The target is a putative pre-16S rRNA nuclease from an Aerophobetes bacterium, or possibly one domain of it.

Target sequence: MTILCLDVGDKRIGVAVSDPSESIAQGIEQISRDKHPDKGIGRIKELIHTYKTGKLVVGQPLGLRGEKGTQAQKVEKFVNYLRSQINIPIILIDETLSTAAAEKILREAKLTLSKRKKVKDKLAAAIILEDYLEWQRSEIRNSAGKLDSP

Starting minibinder sequence: SARAARRRLRHHLRALAFVLEEMDSSSPEDVEIALRLIERVREVAREYKRENPRADLSAAEEVLDFIERKVRAGEPLPEVGEGALARVERKMAQ

Computed backbone of the complex, before any changes:
Amino acid sequence: MTILCLDVGDKRIGVAVSDPSESIAQGIEQISRDKHPDKGIGRIKELIHTYKTGKLVVGQPLGLRGEKGTQAQKVEKFVNYLRSQINIPIILIDETLSTAAAEKILREAKLTLSKRKKVKDKLAAAIILEDYLEWQRSEIRNSAGKLDSP
Amino acid sequence: SARAARRRLRHHLRALAFVLEEMDSSSPEDVEIALRLIERVREVAREYKRENPRADLSAAEEVLDFIERKVRAGEPLPEVGEGALARVERKMAQ
């Protein structure tokens, strides 16, 4: 089963997916929320089915000190509604550094502004998912290491 | 720190893989973007090596050299995906 990752914005949702072994993240799509009466939830359900997704990861744009601003609250409300619509686990993660990294990399490559917006959403979702996959691998290693006798 | 340098390297490799998959290999603008990102990846890899002197960059440099030659030639890159670049990152971290 795969992991699907969402970078939820007001107008667009960046989507990334893992391979079935949960080793690699790939940005796959940008969902235009304003072109959907359900703000993209139907498309998310289609992607969950298509990719046989067993877990959903959603980036939450916290402030530098972990505070929830207006956008983080909007994401949380979206996720709460999404939990009523799907039967797989949804994990919220702090995306602050991952989103900033995507923007910086695209500026370094001198992508035009319009290309940058479209590419940025998919790349940000891929970076969020990759950071989650690396954290997950780290937790497995730490648990195995903690089994050593003191 | 070595952990921060590794995360930056991983993020840049991800971005490169994504650009390579999305680019039009016959577009001079796309070629230039890919070449700038390849050079940035090389810089970040060297920074990672400075923070982790035991890292071996040789496999990564060979993959980047191959990619750069294909990009400069305007040739398609059908089999260089996120998997290949992810394997490069993991080898460097060993």
């Amino acid at each position: 089963m795969t992991i699907l990752c969402l970078d939820v914005g007001d107008k667009r949702i960046g989507v990334a997916v893992s391979d079935p072994s949960e080793s690699i993240a790939q940005g796959i799509e940008q969902i235009s929320r304003d072109k959907h009466p359900d703000k993209g939830i139907g498309r998310i359900k289609e992607l969950i089915h298509t990719y046989k997704t067993g877990k959903l990861v959603v980036g939450q744009p916290l402030g530098l000190r972990g505070e929830k601003g207006t956008q983080a609250q909007k994401v949380e409300k979206f996720v709460n509604y999404l939990r009523s619509q799907i039967n797989i686990p949804i994990i919220l993660i702090d995306e602050t550094l991952s989103t900033a990294a995507a923007e910086k990399i695209l500026r370094e490559a001198k992508l035009t502004l319009s290309k940058r917006k479209k590419v940025k959403d998919k790349l940000a979702a891929a970076i969020i998912l990759e950071d989650y996959l690396e954290w997950q691998r780290s937790e497995i290693r730490n648990s195995a290491g903690k089994l050593d006798s003191p | 720190s070595a952990r921060a340098a590794r995360r930056r390297l991983r993020h840049h490799l991800r971005a490169l893989a994504f650009v390579l998959e999305e680019m039009d290999s016959s577009s001079p603008e796309d070629v230039e973007i890919a070449l700038r990102l390849i050079e940035r990846v090389r810089e970040v890899a060297r920074e990672y090596k400075r923070e982790n002197p035991r890292a071996d960059l040789s496999a990564a440099e060979e993959v980047l050299d191959f990619i750069e030659r294909k990009v400069r030639a305007g040739e398609p890159l059908p089999e260089v995906g996120e998997g290949a670049l992810a394997r490069v990152e993991r080898k460097m971290a060993q």

All structures and outcomes below are computed by a predictive model, not measured, and real binding may differ.

Step 1 combines R8E and A86R in the binder and is computed to be favorable. In binder helix 1, R8 lies near the like-charged target K104, whereas E8 forms a salt bridge with it. In helix 4, A86 has no consistent contact, while R86 rests against target I24. Binder E82 loses its contact with target Q26. Either the charge reversal or the added packing could account for the gain, and both mutations enter the working design.

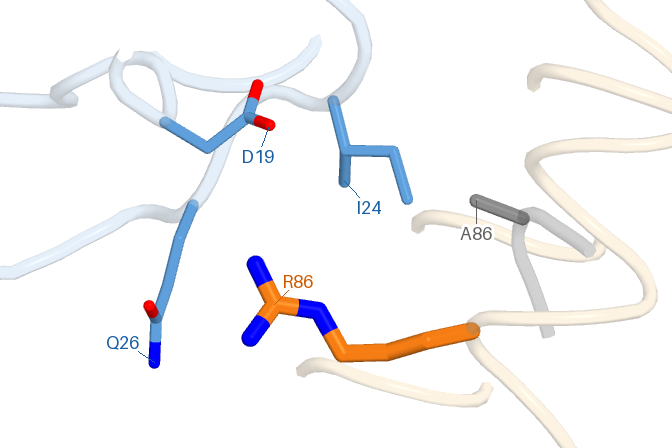
A86R near target D19, I24 and Q26, with the old binder overlaid on the new pose; in the close-ups, old side chains are gray, new ones orange and target residues blue. Dashes in these pictures mark polar contacts in a single prediction; a bond that most other predictions lack is treated as absent in the text.

Step 2, E8Y with E89K, leaves the prediction essentially unchanged. Y8 trades the salt bridge with target K104 for packing against target A101, and K89 in helix 4 meets target I24, which E89 only grazes. The binder shifts, and its R10 and H11 lose their polar links to target D131 while R10 pairs with target E130. These exchanges may cancel, and neither mutation is kept.

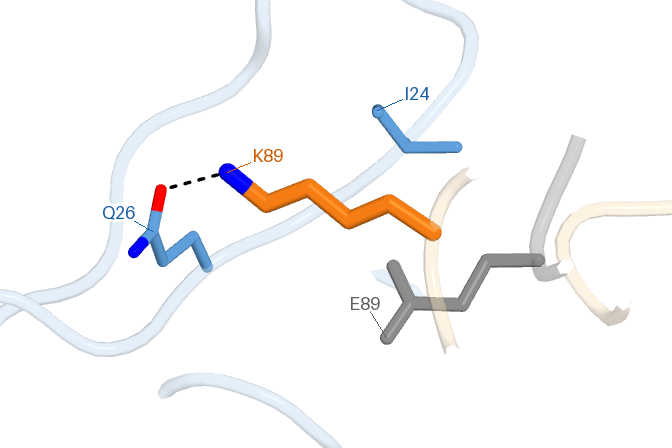
E89K with target I24 and Q26.

E29D and R90A, in step 3, give a predicted loss. R90 in helix 4 forms a salt bridge with target D19 and lies against target I24, and alanine does neither. E29 in helix 2 gives up only a marginal contact with target K115. R90A is therefore the likelier cause, although it is not tested alone. Both are discarded.

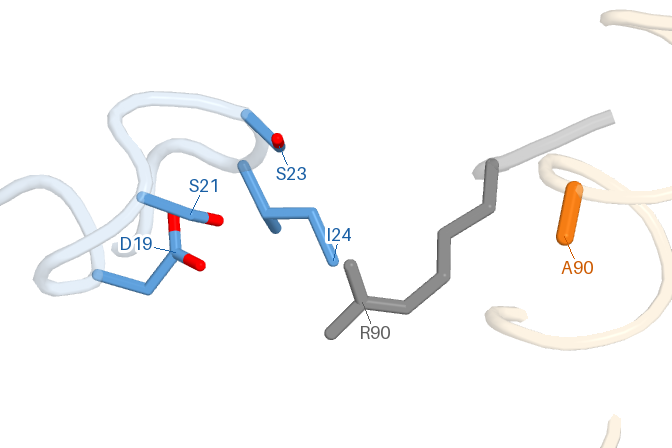
R90A with target D19, S21, S23 and I24.

Step 4 introduces F18V, a large predicted gain. F18 in helix 1 contacts target V119, K122 and L123, while V18 keeps only V119. With the ring gone, binder E21 forms a salt bridge with target K122, and binder E22 forms one with target K118. The smaller side chain probably lets these glutamates approach the lysines, which would outweigh the lost packing. V18 joins the working design.

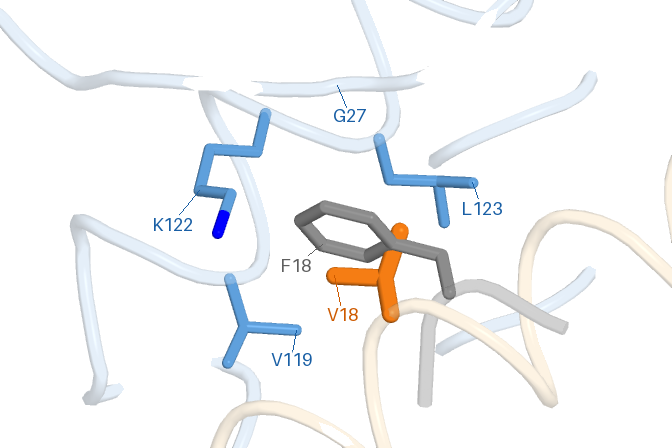
F18V with target G27, V119, K122 and L123.

In step 5, R36K is computed to be neutral. R36 in helix 2 hydrogen-bonds to the backbone of target A109 and leans on target A109 and K110. K36 loses these interactions and sits near the like charge of K110. The contacts do not explain why this costs so little. R36 stays.

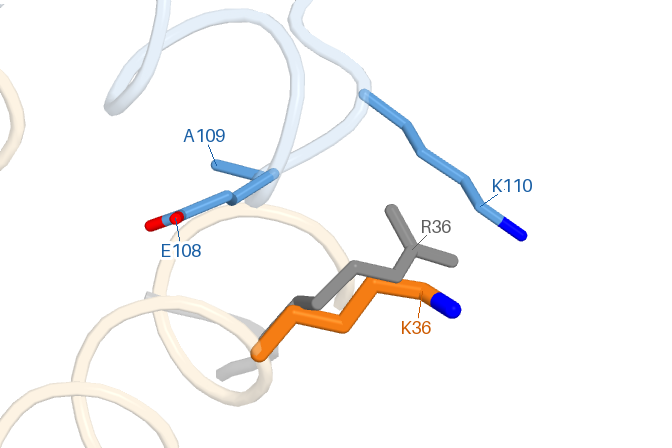
R36K with target E108, A109 and K110.

Step 6 pairs H11K with H12Y in helix 1, with no appreciable predicted change. K11 retains the packing of H11 on target I127 but loses its hydrogen bond to target D131. Y12, like H12, contacts target I105 and hydrogen-bonds to target E108, and it adds a hydrogen bond to target K104. Binder R40 no longer packs against E108. The separate effects of the mutations are unresolved here, and the pair is not adopted.

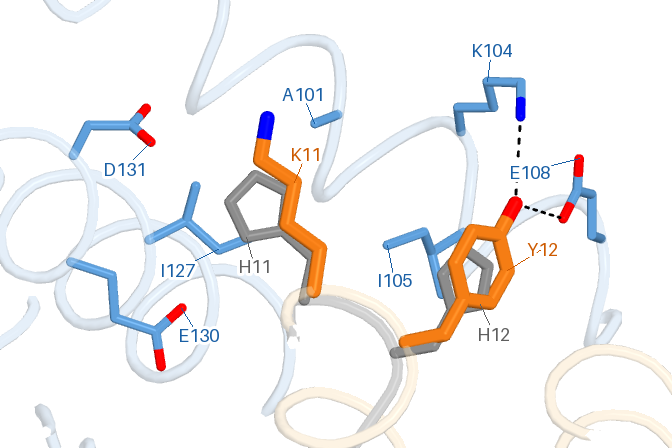
H11K and H12Y with target K104, I105, E108, I127 and D131.

A93Q, in step 7, makes little computed difference. Near the end of helix 4, A93 touches target S23, whereas Q93 hydrogen-bonds to its backbone. A polar contact at this edge may be worth little because water competes for it. A93 is retained.

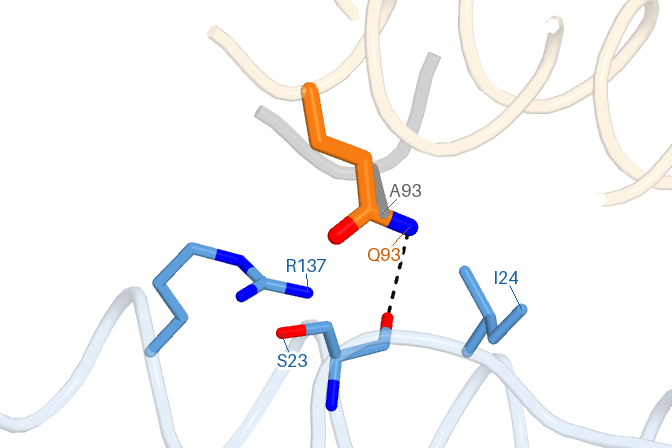
A93Q with target S23, I24 and R137.

Step 8, R90Y with K91E, produces a predicted gain. The salt bridge from R90 to target D19 becomes a hydrogen bond from Y90, whose ring lies across target D19, S23 and I24. Position 91 makes no lasting contact as either residue. The broader packing of tyrosine is a plausible cause, though an indirect effect of E91 cannot be excluded. Both are carried forward.

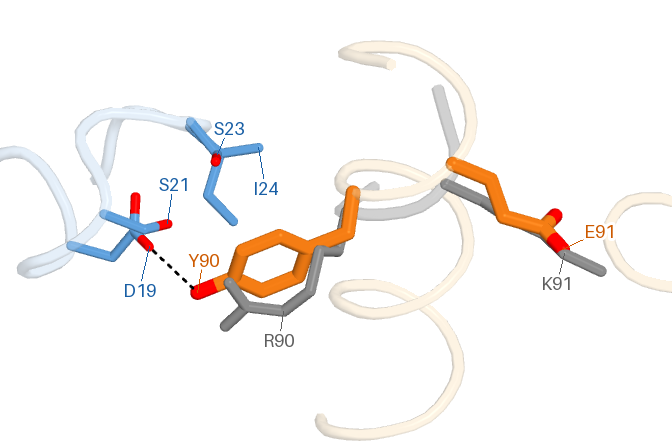
R90Y and K91E, with target D19, S21, S23 and I24.

Step 9 makes A93S, and the prediction is about level. S93 keeps the backbone hydrogen bond that A93 now makes to target R137 and adds one to the backbone of target S23. Meanwhile, binder Y90 disengages from target D19, and binder R6 loses its salt bridge with target E134. As with glutamine, a new hydrogen bond here brings no net benefit, and alanine remains.

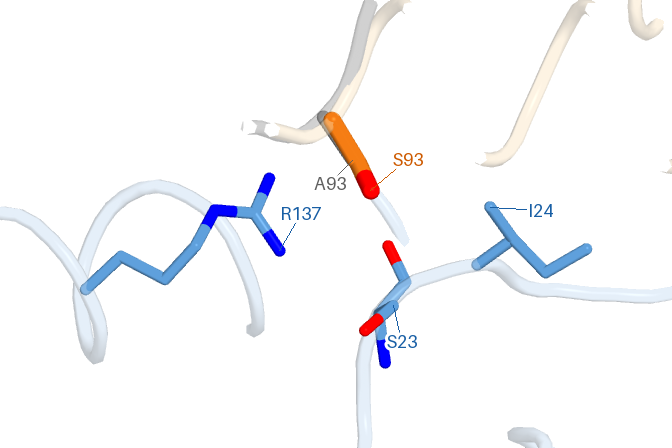
A93S with target S23, I24 and R137.

R14I, in step 10, is computed to be favorable. R14 in helix 1 hydrogen-bonds to the backbone of target A25 and packs against target A25, A126 and E130, of which I14 keeps only E130. Binder R10 gains a hydrogen bond to the backbone of target S23, and binder R86 reaches target Q26. A compact nonpolar residue may be easier to bury here than a long charged one, though the contacts alone do not establish this. The working design takes I14.

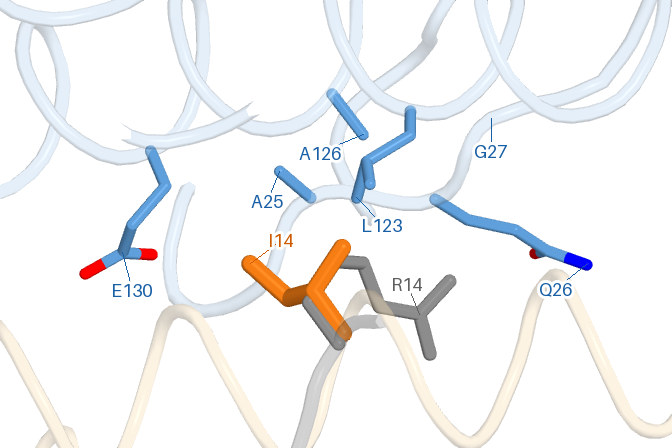
R14I with target A25, A126 and E130.

Step 11 tests I14W and yields a large predicted loss. W14 leaves target E130 and contacts target I24, A25 and A126. Binder R10 loses its hydrogen bond to target S23, and binder R6 loses the salt bridge it had regained with target E134. The rigid indole is probably too bulky to fit without disturbing helix 1. I14 is kept.

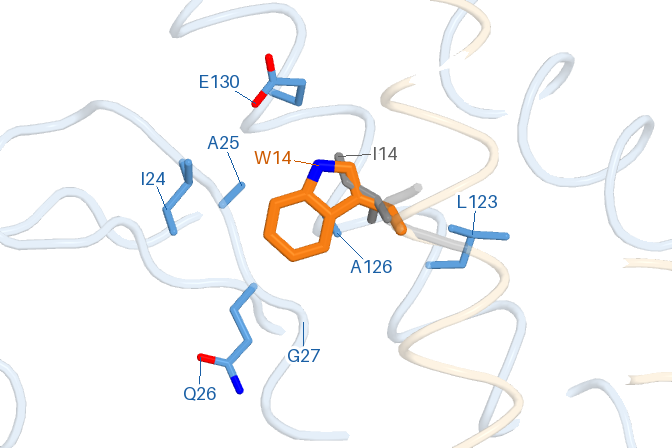
I14W with target I24, A25, A126 and E130.

In step 12, E22L and R36G together are computed to be strongly unfavorable. E22 in helix 1 forms salt bridges with target K118 and K122, whereas L22 keeps only the packing on target V119. G36 loses all the contacts of R36 with target A109 and K110, and glycine may also loosen helix 2. Either mutation could contribute, and neither is retained.

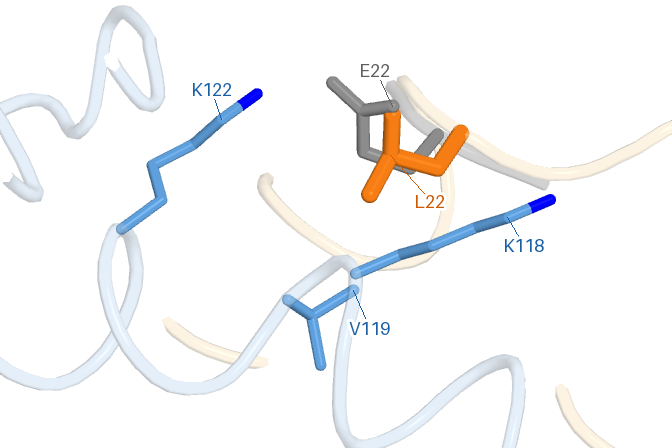
E22L with target K118, V119 and K122.

Step 13, E21L, brings a predicted loss. E21 in helix 1 pairs with target K122, while L21 finds no stable partner. Neighboring binder E22 also loses its salt bridge with target K118. The two glutamates appear to engage these lysines together, a role that leucine cannot fill. E21 remains.

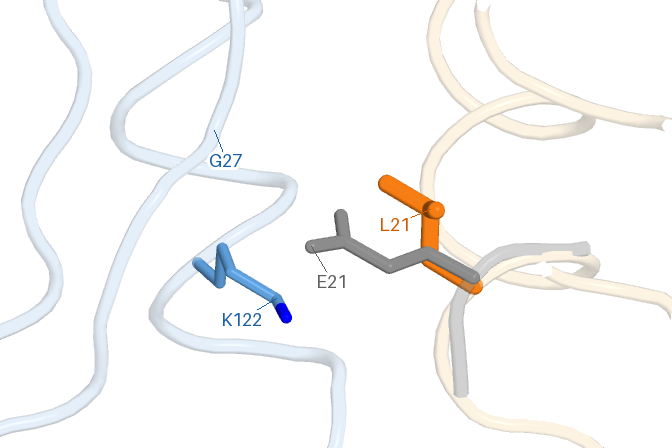
E21L with target G27 and K122.

Step 14 applies H11K alone, for a predicted gain. K11 preserves the packing on target I127 and replaces the histidine's hydrogen bond to target D131 with a salt bridge. Binder R7 and R10 now pair with target E134 in place of binder R6, although binder E8 parts from target K104. Lysine seems well suited to lie along I127 and end at a carboxylate. The D131 salt bridge is absent in step 6, where Y12 and R14 are present, which may explain the different result. K11 enters the working design.

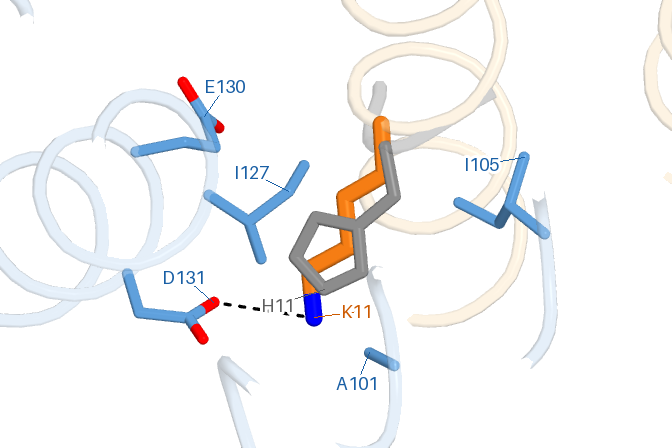
H11K with target I127, E130 and D131.

I14V and Y90F, combined in step 15, are computed to be unfavorable. I14 by now contacts both target I127 and E130, and the shorter V14 reaches only I127. F90 packs against target S23 and I24 just as Y90 does, and binder R7 loses its salt bridge with target E134. Valine may underfill its site, but a cost of removing the tyrosine hydroxyl is not ruled out. Both mutations are dropped.

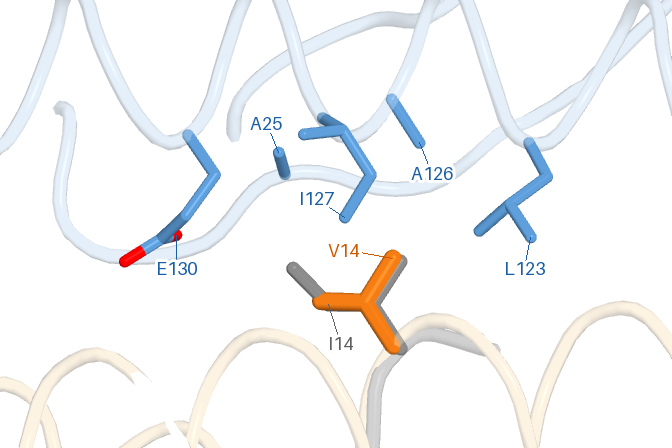
I14V with target L123, A126, I127 and E130.

A predicted loss follows E22A in step 16. E22 lies against target K118, V119 and K122 and forms salt bridges with both lysines, while A22 only brushes V119. Further along helix 1, binder R7 and R10 lose their salt bridges with target E134. This single mutation supports the inference from step 12 that the carboxylate matters, and E22 is preserved.

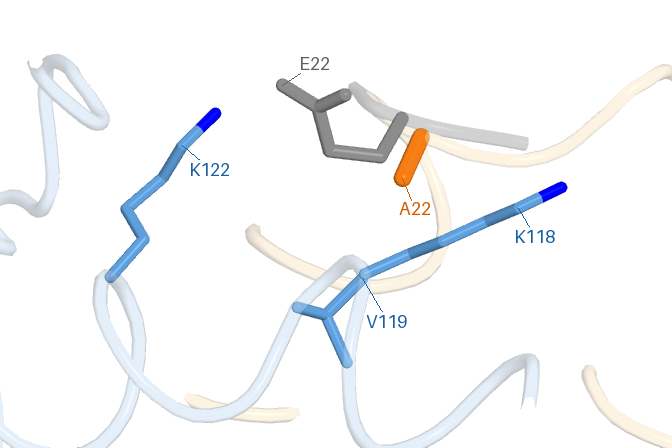
E22A with target K118, V119 and K122.

Step 17 introduces L37Y, which is computed to be unfavorable. L37 in helix 2 sits at the limit of contact with target I105 and A109, and Y37 packs against both. However, binder R7 and R10 lose their salt bridges with target E134, and binder I14 separates from target I127. The larger ring may gain its local contacts by displacing helix 1. The working design keeps L37.

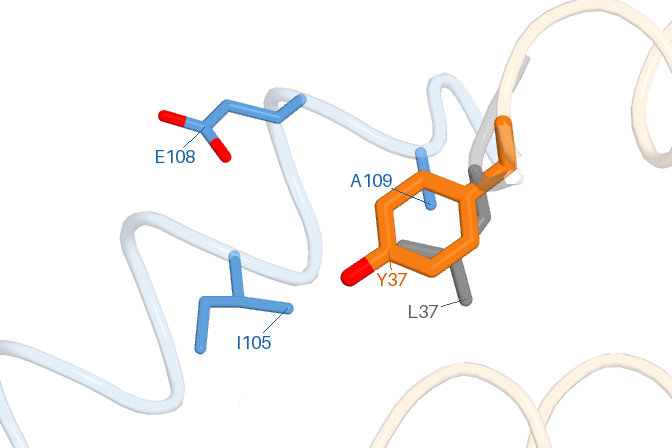
L37Y with target I105, E108 and A109.

Step 18 combines K11G with D30W, a large predicted loss. G11 loses the salt bridge to target D131 and scarcely reaches target I127, and glycine may destabilize helix 1. In helix 2, D30 forms a salt bridge with target R116, whereas W30 rests on target K115. Each mutation removes a charge pair, so the loss cannot be assigned to one. Neither is adopted.

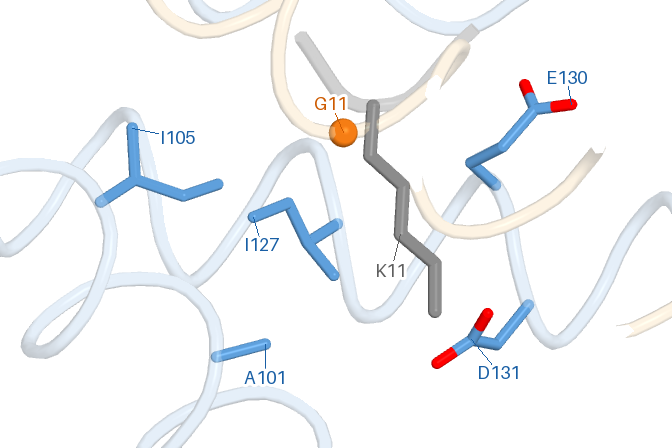
K11G with target I105, I127 and D131.

The best design overall is that of step 14, which carries R8E, H11K, R14I, F18V, A86R, R90Y and K91E. It shows a large predicted gain over the start, and its interface is modelled with confidence.

Final minibinder sequence: SARAARRELRKHLIALAVVLEEMDSSSPEDVEIALRLIERVREVAREYKRENPRADLSAAEEVLDFIERKVRAGEPLPEVGEGALRRVEYEMAQ

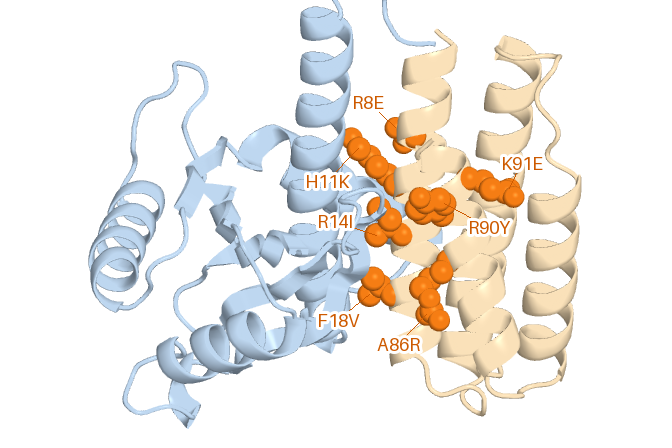
The final complex, with the target in pale blue, the binder in pale orange and the side chains that differ from the start as orange spheres.

Against this target, the predictions favor a binder whose helix 1 carries most of the interface, with complementary charges on either side of a compact nonpolar center. Binder R7, R10 and K11 supply positive charge to target E130, D131 and E134, while binder E21 and E22 supply negative charge to target K118 and K122. Between them, binder I14, A15 and V18 meet target I127, L123 and V119, respectively. Size matters here: valine is strongly preferred to phenylalanine at binder position 18, and isoleucine is preferred to arginine and especially tryptophan at position 14.

Supporting contacts come from binder H12 on target I105 and E108, and from helix 2, where D30 pairs with target R116, I33 packs on target L111, R36 meets target A109 and R40 pairs with target E108. Their individual importance is less certain, and lysine is tolerated at binder position 36. In helix 4, the predictions favor a large residue such as Y90 over target S23 and I24, although the evidence comes from paired mutations. Polar replacements at binder position 93 offer no computed advantage.

The predictions argue against bulky aromatic residues at binder positions 14, 18 and 37, and against nonpolar replacements for the glutamates at 21 and 22. Glycine in the contacting helices is also suspect, though it is only tested alongside other mutations. Added local contact is not expected to improve binding when it comes at the cost of the salt bridges along helix 1.